The starting design is a 118-residue nanobody, modelled against a NIF system FeS cluster assembly NifU N-terminal domain-containing protein from the PVC group. It sits on a largely helical, hydrophobic face of this target. All structures and binding effects here are computed predictions, and experiments might disagree.

Target sequence: MKVRIDEDLFGRMNEPTSSAVLKGICGDEMEFYLVIRDNVIEDIRYYTEGCEDTLACGYAVARMAKGRTVMDALAINPREIIDSQECLSEEGRHCAILAVSTLYRAIADHLLSP

Starting nanobody: QVQLVESGGGLVQAGGSLRLSCAASGSTSGIEIAGWYRQAPGKERELVAAIRLSDGSSYYADSVKGRFTISRDNAKNTVYLQMNSLKPEDTAVYYCAAPDFLSFGLYWGQGTQVTVSS

Predicted structure:
């Protein structure tokens, strides 16, 4: 059973502080949108039209990142995502990598914008 | 594996300057961003400055803007923090940090003490 999508974290965001979109090797895309204030990720949204594993990984990353400082969020790694999703296959591993990579890129865009 | 080694800390009078260095060794191809953190006794670790190695774009905490400058020398795999107009509240252990975008490790240096006397 895949983790149920949390509508509070799913979706695109107008006027984020930063955002990123990446395409994984399987063709799925992952989008992240961040509101960052005082070095803290105060709000985060993810969007993907990918498979259930990609949706689950996006949610897991968003949940773990919300409320963290930007550099604490950069400590999130795909193994934590895989462990949180129980029974993720080798295929699900690349979804975790895609989700974490997209978060990292969104944070990088924030650090470079000011 | 990436190893980060800081140097350049020390004791300095208020108003003085120090330059910290962070040298990276090992498999650095996944390192795209490096940053400096500091931690004063009894306080949480805080991000001070960060830099994107590809183009030098940089971030500074409000408390250090205008006084600190982060830079890099990619040929030497080294990131620098120039600290000017130092204040006693800048006293902390300063850490270099870099996330690895390929292996997803967050690497930390050993830290270097900066002490600013009044």
């Amino acid at each position: 059973m895949k983790v149920r999508i949390d509508e509070d974290l799913f979706g695109r965001m107008n006027e984020p502080t930063s955002s990123a979109v990446l395409k994984g090797i399987c063709g799925d895309e992952m989008e992240f949108y961040l509101v960052i204030r005082d070095n803290v990720i105060e709000d985060i949204r993810y969007y993907t039209e990918g498979c259930e594993d990609t949706l689950a990984c996006g949610y897991a990353v968003a949940r773990m990142a919300k409320g963290r400082t930007v550099m604490d969020a950069l400590a999130i790694n795909p193994r934590e995502i895989i462990d949180s999703q129980e029974c993720l296959s080798e295929e699900g591993r690349h979804c975790a990598i895609l989700a974490v990579s997209t978060l990292y890129r969104a944070i990088a865009d924030h650090l470079l914008s000011p | 594996q990436v190893q980060l080694v800081e140097s350049g800390g020390g004791l300095v009078q208020a108003g003085g300057s120090l330059r910290l260095s962070c040298a990276a060794s090992g498999s650095t191809s996944g390192i795209e961003i490096a940053g400096w953190y500091r931690q004063a006794p009894g306080k949480e670790r805080e991000l001070v400055a960060a830099i994107r190695l590809s183009d030098g774009s940089s971030y500074y905490a409000d408390s250090v803007k205008g006084r600190f400058t982060i830079s890099r020398d990619n040929a030497k795999n080294t990131v620098y923090l120039q600290m000017n107009s130092l204040k006693p509240e800048d006293t902390a252990v300063y850490y270099c940090a870099a996330p690895d975008f390929l292996s997803f490790g967050l690497y930390w240096g050993q830290g270097t003490q900066v002490t600013v006397s009044s």

Residues are numbered sequentially along each chain, without an antibody numbering scheme. In the nanobody's CDR3, P99 meets target L74, F101 meets Y104, L106 meets A75, and F104 settles among N77, P78, I97, V100 and Y104. From CDR2, R52 and S57 lie against target L112, and Y59 against L111. In CDR1, E32 forms a salt bridge with target R105, while I33 touches A108 and L111. Framework residues Y37 and L47 reach target M71 and N39, respectively.

Each candidate is built on the best design so far, the baseline, and compared with it. Every change is in the nanobody.

The first candidate makes two CDR3 changes, F101G and L106F, where the old side chains touch target Y104 and A75, respectively. It scores below the baseline and has no reliable binding pose. Glycine removes an aromatic contact and makes the loop more flexible, a plausible cost, though the two changes cannot be judged separately.

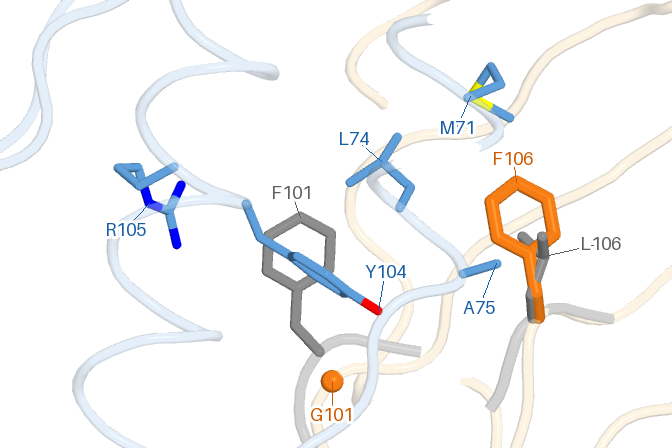
F101G and L106F laid onto the earlier pose near target M71, L74, A75, Y104 and R105, with old side chains gray, new ones orange and target residues blue. These views use one predicted model apiece and draw its polar contacts as dashes; the text goes by what most predictions agree on, which may be fewer bonds.

Y59F removes the hydroxyl from the CDR2 tyrosine that rests on target L111. The modelled interaction gets weaker, and the nanobody's placement becomes uncertain. The ring is still there, so the contact with leucine does not explain the loss. The hydroxyl may suit a partly exposed position.

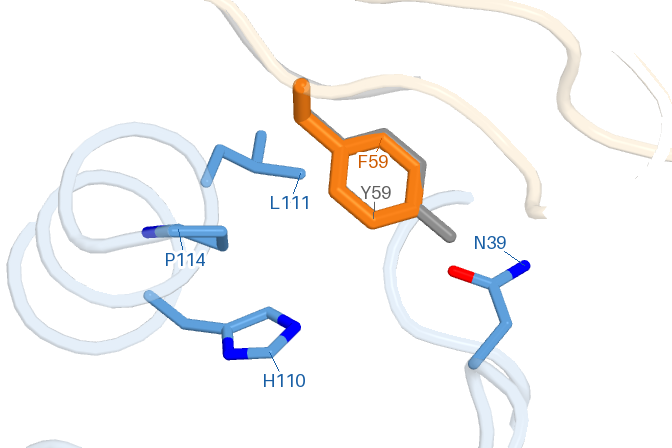
Y59F laid onto the earlier pose, with target N39, H110, L111 and P114.

Next come R52I in CDR2 and P99V in CDR3, replacing an arginine against target L112 and a proline against L74. This pair ranks lower, with no dependable pose. Isoleucine might seem a natural partner for leucine, but it gives up arginine's reach and charge. Either change could be responsible.

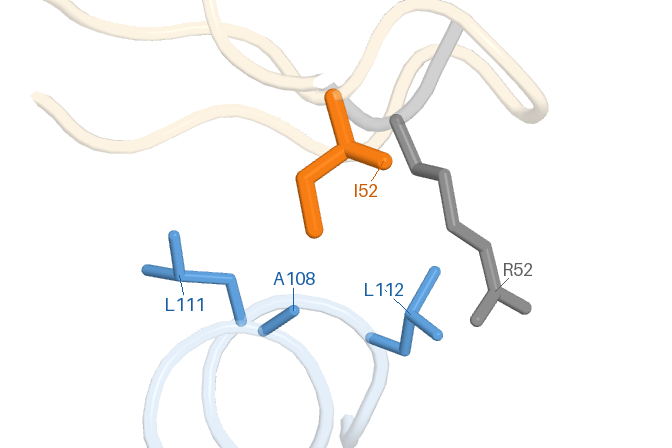
R52I beside target A108, L111 and L112.

Another candidate combines P99V, at the contact with target L74, with E32N, at the CDR1 salt bridge to target R105. It scores below the baseline, and the model cannot place it with confidence. Neutral asparagine cannot form a salt bridge, which may contribute, but the effect is tangled with that of the valine.

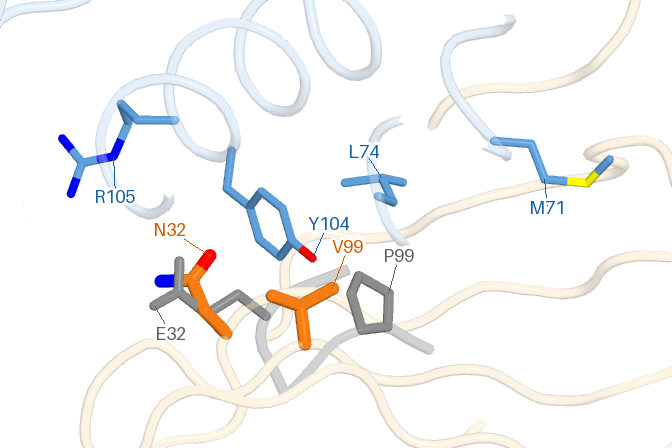
E32N and P99V near target M71, L74, Y104 and R105.

P99V and L106F are now paired, altering the CDR3 residues that touch target L74 and A75. The modelled interaction gets stronger, and both changes enter the baseline. V99 contacts target L74 and Y104, while F106 spreads across M71, L74 and A75. Nanobody F101 also gains target A108, although E32 loses its salt bridge and I33 its contact with A108.

Broader coverage of this hydrophobic patch probably outweighs those losses. Both changes have already appeared in lower-ranking pairs, so a poor result for a pair need not condemn each member.

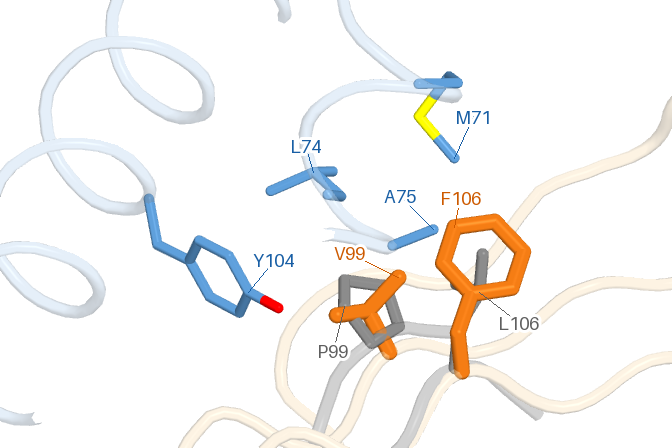
P99V and L106F against target M71, L74, A75 and Y104.

S58A changes a CDR2 serine that has no persistent contact with the target. The candidate scores about level with the baseline and is not kept. Alanine only grazes target L111 and L112, suggesting that the serine hydroxyl contributes little here.

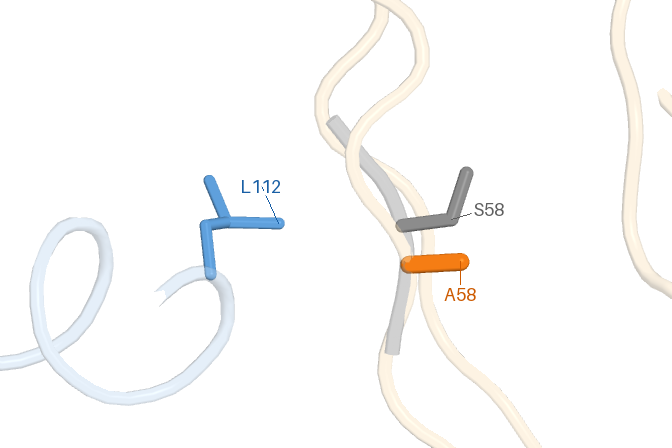
S58A next to target L112.

S58T in CDR2 arrives with L102I in CDR3, and neither old residue holds a steady target contact. The candidate ranks higher and becomes the baseline. T58 brushes target L111, L112 and S113, while I102 stays out of contact. Elsewhere, nanobody I33 gains target A108 and L112, and Y59 forms a hydrogen bond to N39. Both new side chains branch close to the backbone and may help position their loops, but neither can take the credit alone.

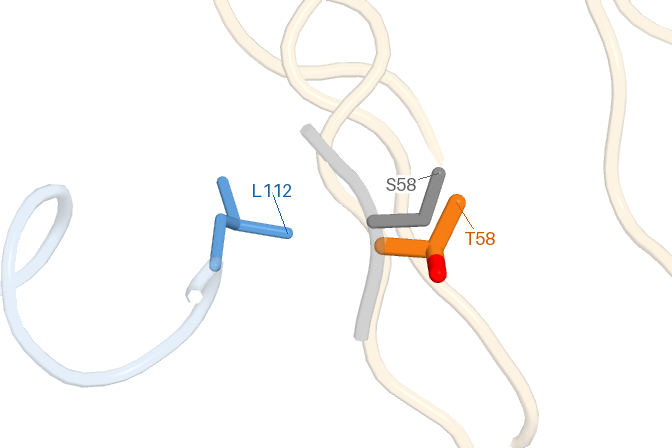
S58T next to target L112.

F101L replaces the CDR3 ring that now lies against target L74, Y104 and A108. The modelled interaction becomes much weaker, with no trustworthy pose. Because this change stands alone, it shows the position's importance in the predictions. Leucine is also hydrophobic, so the site probably needs phenylalanine's size and flat shape.

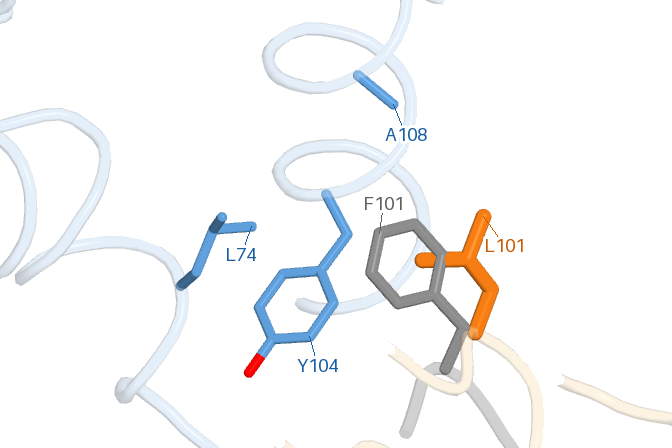
F101L among target L74, Y104 and A108.

L53I swaps a CDR2 leucine, which has no lasting target contact, for its isomer. It scores above the baseline and is carried forward. Isoleucine makes no lasting contact either, so the contacts leave the gain unexplained. An effect on loop shape is possible.

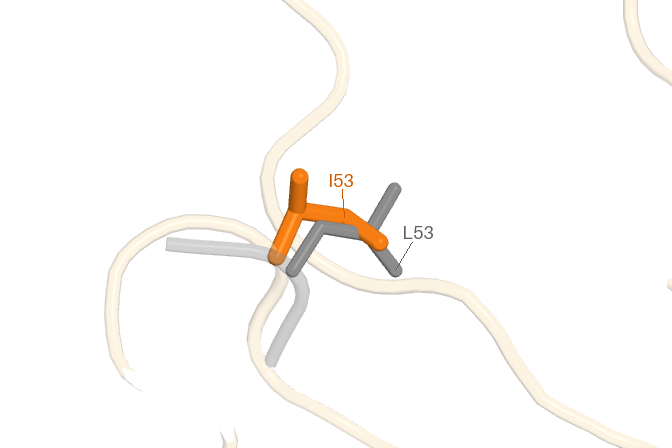
L53I, with no target residue close enough to draw.

S29D puts a negative charge in CDR1, at a serine that does not engage the target. The ranking is essentially unchanged, and the serine stays. Aspartate finds no steady partner, so its charge seems to have little to act on.

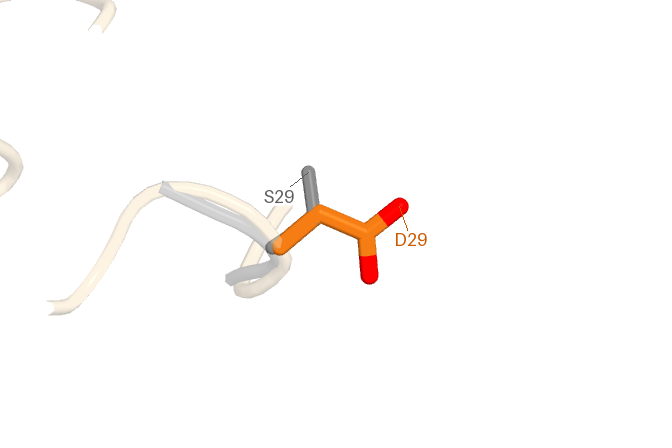
S29D, with no target residue near enough to show.

F104L and F106H replace two CDR3 rings. The first sits among target P78, I97, V100 and Y104, and the second covers M71, L74 and A75. The candidate scores far below the baseline. L104 keeps the old partners and adds target S101, but H106 retains only A75. Nanobody V99 and F101 pick up target Y104 and R105, respectively, without rescuing the result. Polar histidine probably suits the hydrophobic patch poorly, and leucine may fill its pocket less well despite touching the same residues.

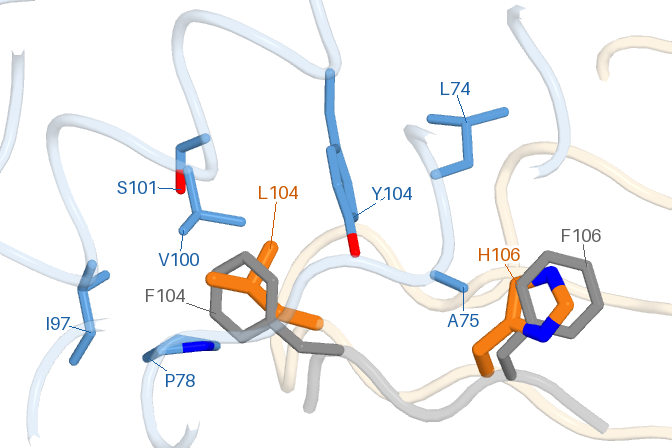
F104L and F106H with target L74, A75, P78, I97, V100, S101 and Y104.

The same rings, in the pocket by target I97 and on the patch by M71, become F104V and F106L. This candidate also ranks far lower. V104 no longer reaches target I97, and L106 merely skims L74 and A75. Nanobody V99 trades target L74 for Y104, S57 loses P114, and Y59 loses its hydrogen bond to N39. Both replacements are hydrophobic, which points to lost bulk as the likely problem.

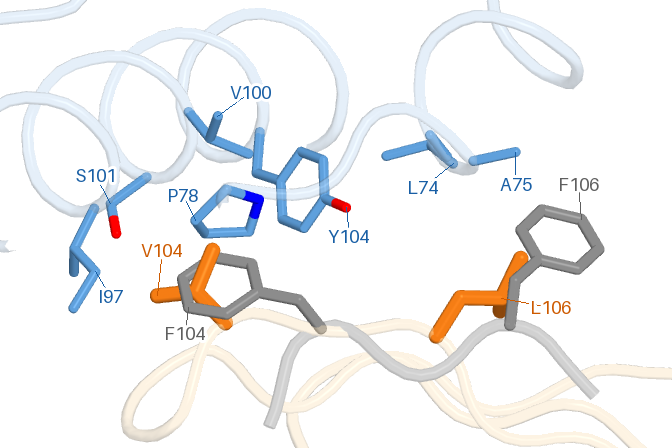
F104V and F106L with target L74, A75, P78, I97, V100, S101 and Y104.

Y59E replaces the CDR2 tyrosine that now hydrogen-bonds to target N39 and leans on both N39 and L111. The modelled interaction weakens sharply, and no convincing pose emerges. Glutamate can accept hydrogen bonds, but it lacks the ring and brings a charge close to a leucine, both plausible penalties.

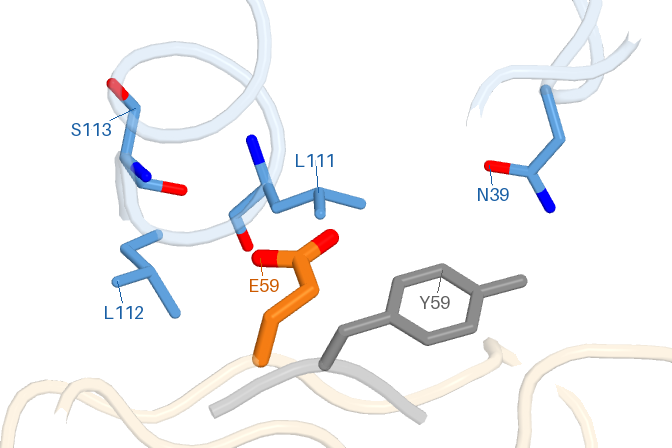
Y59E near target N39, L111, L112 and S113.

I51L and Y59H together alter a CDR2 residue that lightly touches target L112 and the tyrosine spanning N39 and L111. The pair scores below the baseline. L51 keeps the faint contact. H59 lies against target L111 and L112 and hydrogen-bonds to the L111 backbone, but it leaves N39, and nanobody S57 loses P114. The shorter ring may be unable to bridge the same surfaces, though I51L could share the cost.

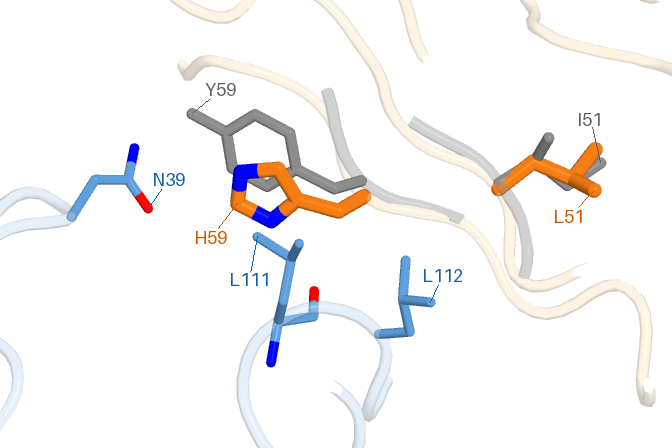
I51L and Y59H near target N39, L111 and L112.

G30S, at a CDR1 glycine with no regular target contact, is combined with F101L, at the ring against target L74, Y104 and A108. The candidate ranks far lower and lacks a reliable pose. F101L alone had a similarly large effect, so it is probably enough to account for this one. Little can be said about the serine.

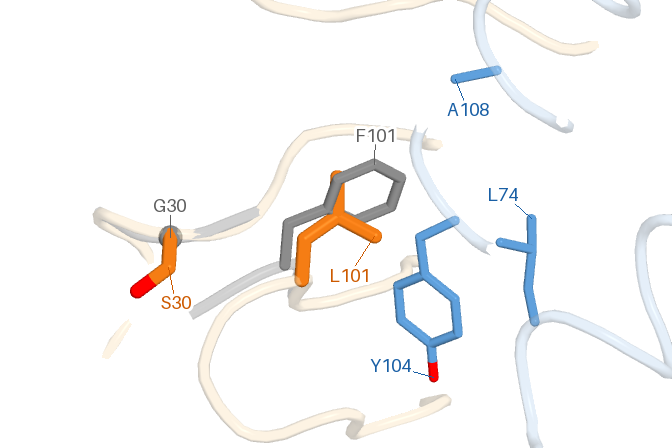
G30S and F101L laid onto the earlier pose, with target L74, Y104 and A108.

F101L and F104W shrink the CDR3 side chain against target L74, Y104 and A108 while enlarging the one among P78, I97, V100 and Y104. The result is far below the baseline, with the binding position unresolved. Extra bulk at one site does not make up for less at the other. Tryptophan might crowd the pocket, but the known cost of F101L obscures its effect.

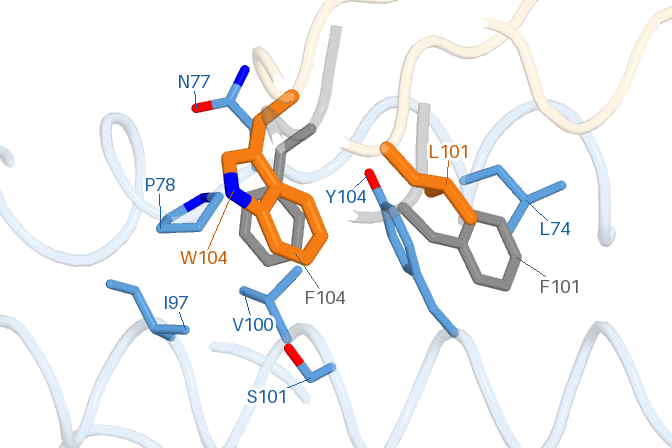
F101L and F104W with target L74, N77, P78, I97, V100, S101 and Y104.

V99Y puts a large aromatic residue where the CDR3 valine touches target L74. The modelled interaction gets much weaker, and the model settles on no clear pose. Proline and valine both fit here, so tyrosine is probably too large for the space.

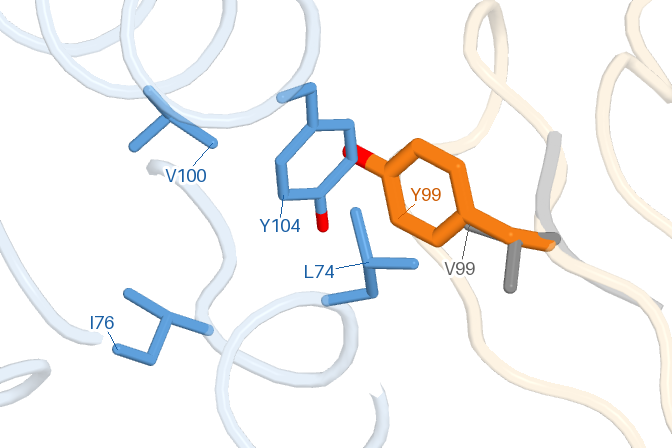
V99Y laid onto the earlier pose, near target L74, I76, V100 and Y104.

S103N changes a CDR3 serine with no sustained target contact. It ranks higher and joins the baseline. Asparagine makes no sustained contact itself, but the backbone of neighboring F104 gains a hydrogen bond to target N77, while nanobody S57 loses P114. Asparagine readily adopts turn conformations and may help present that backbone to the target.

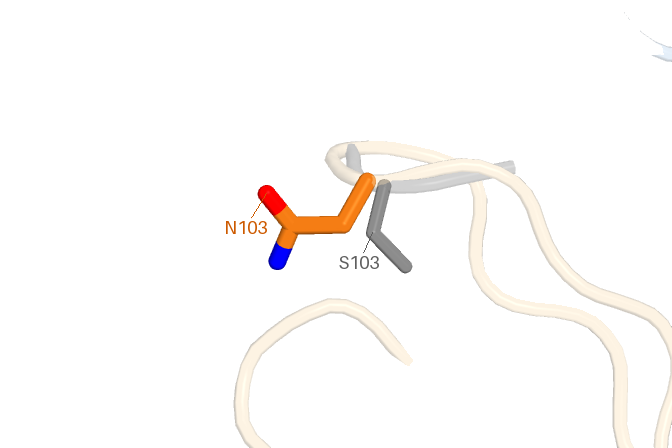
S103N, with no target residue within drawing range.

Y59R and F101W replace the CDR2 tyrosine, now contacting only target L111, and the CDR3 phenylalanine against L74, Y104 and A108. The candidate scores far below the baseline and has no credible pose. Arginine introduces a charge beside a hydrophobic residue, and tryptophan may overfill its site. Their separate costs are unknown.

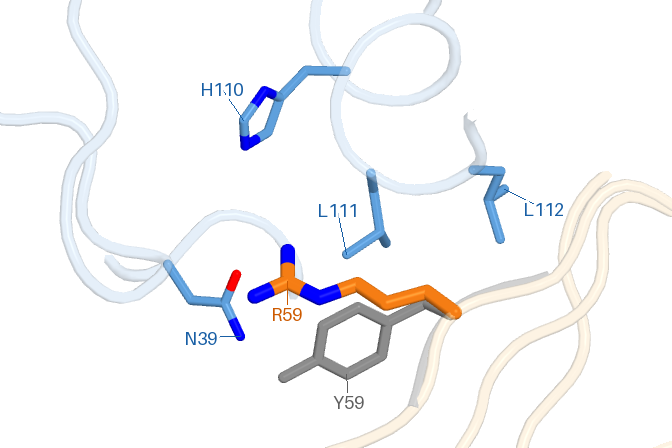
Y59R near target N39, H110, L111 and L112.

The best design overall carries L53I, S58T, P99V, L102I, S103N and L106F. It ranks far higher than the starting nanobody, and its predicted interface is confident.

Final nanobody: QVQLVESGGGLVQAGGSLRLSCAASGSTSGIEIAGWYRQAPGKERELVAAIRISDGSTYYADSVKGRFTISRDNAKNTVYLQMNSLKPEDTAVYYCAAVDFINFGFYWGQGTQVTVSS

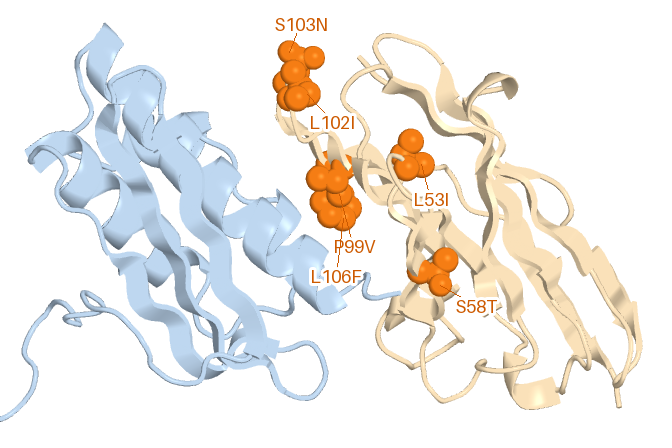
The final complex, with the target pale blue, the nanobody pale orange and side chains that differ from the start shown as orange spheres.

On this target, the predictions favor a closely fitted hydrophobic CDR3 laid across the helices. Nanobody F101 covers target L74, Y104 and A108. F104 occupies the pocket of P78, I97, V100 and Y104, with its backbone bonded to N77, and F106 spans M71, L74 and A75. Phenylalanine is the preferred residue at all three, most clearly at 101, since the others were only changed in pairs. Position 99 suits a compact side chain such as valine against target L74.

CDR2 holds the target's C-terminal end with mixed chemistry. Tyrosine at 59, against target L111, outranks every alternative tried. R52 lies along target A108 and L112, hydrogen-bonds to the A108 backbone and forms a salt bridge with D109, while S57 bonds to the L112 backbone. Nanobody I33 adds hydrophobic contact with target A108 and L112, and framework Y37 and L47 cover M71, with L47 also reaching L111.

The predictions argue against shrinking the CDR3 rings or making them polar, putting a bulky residue at 99, or placing a charge at 59. They favor keeping those contacts intact and trying conservative changes in the loop residues beside them, which can improve the modelled interaction without touching the target directly.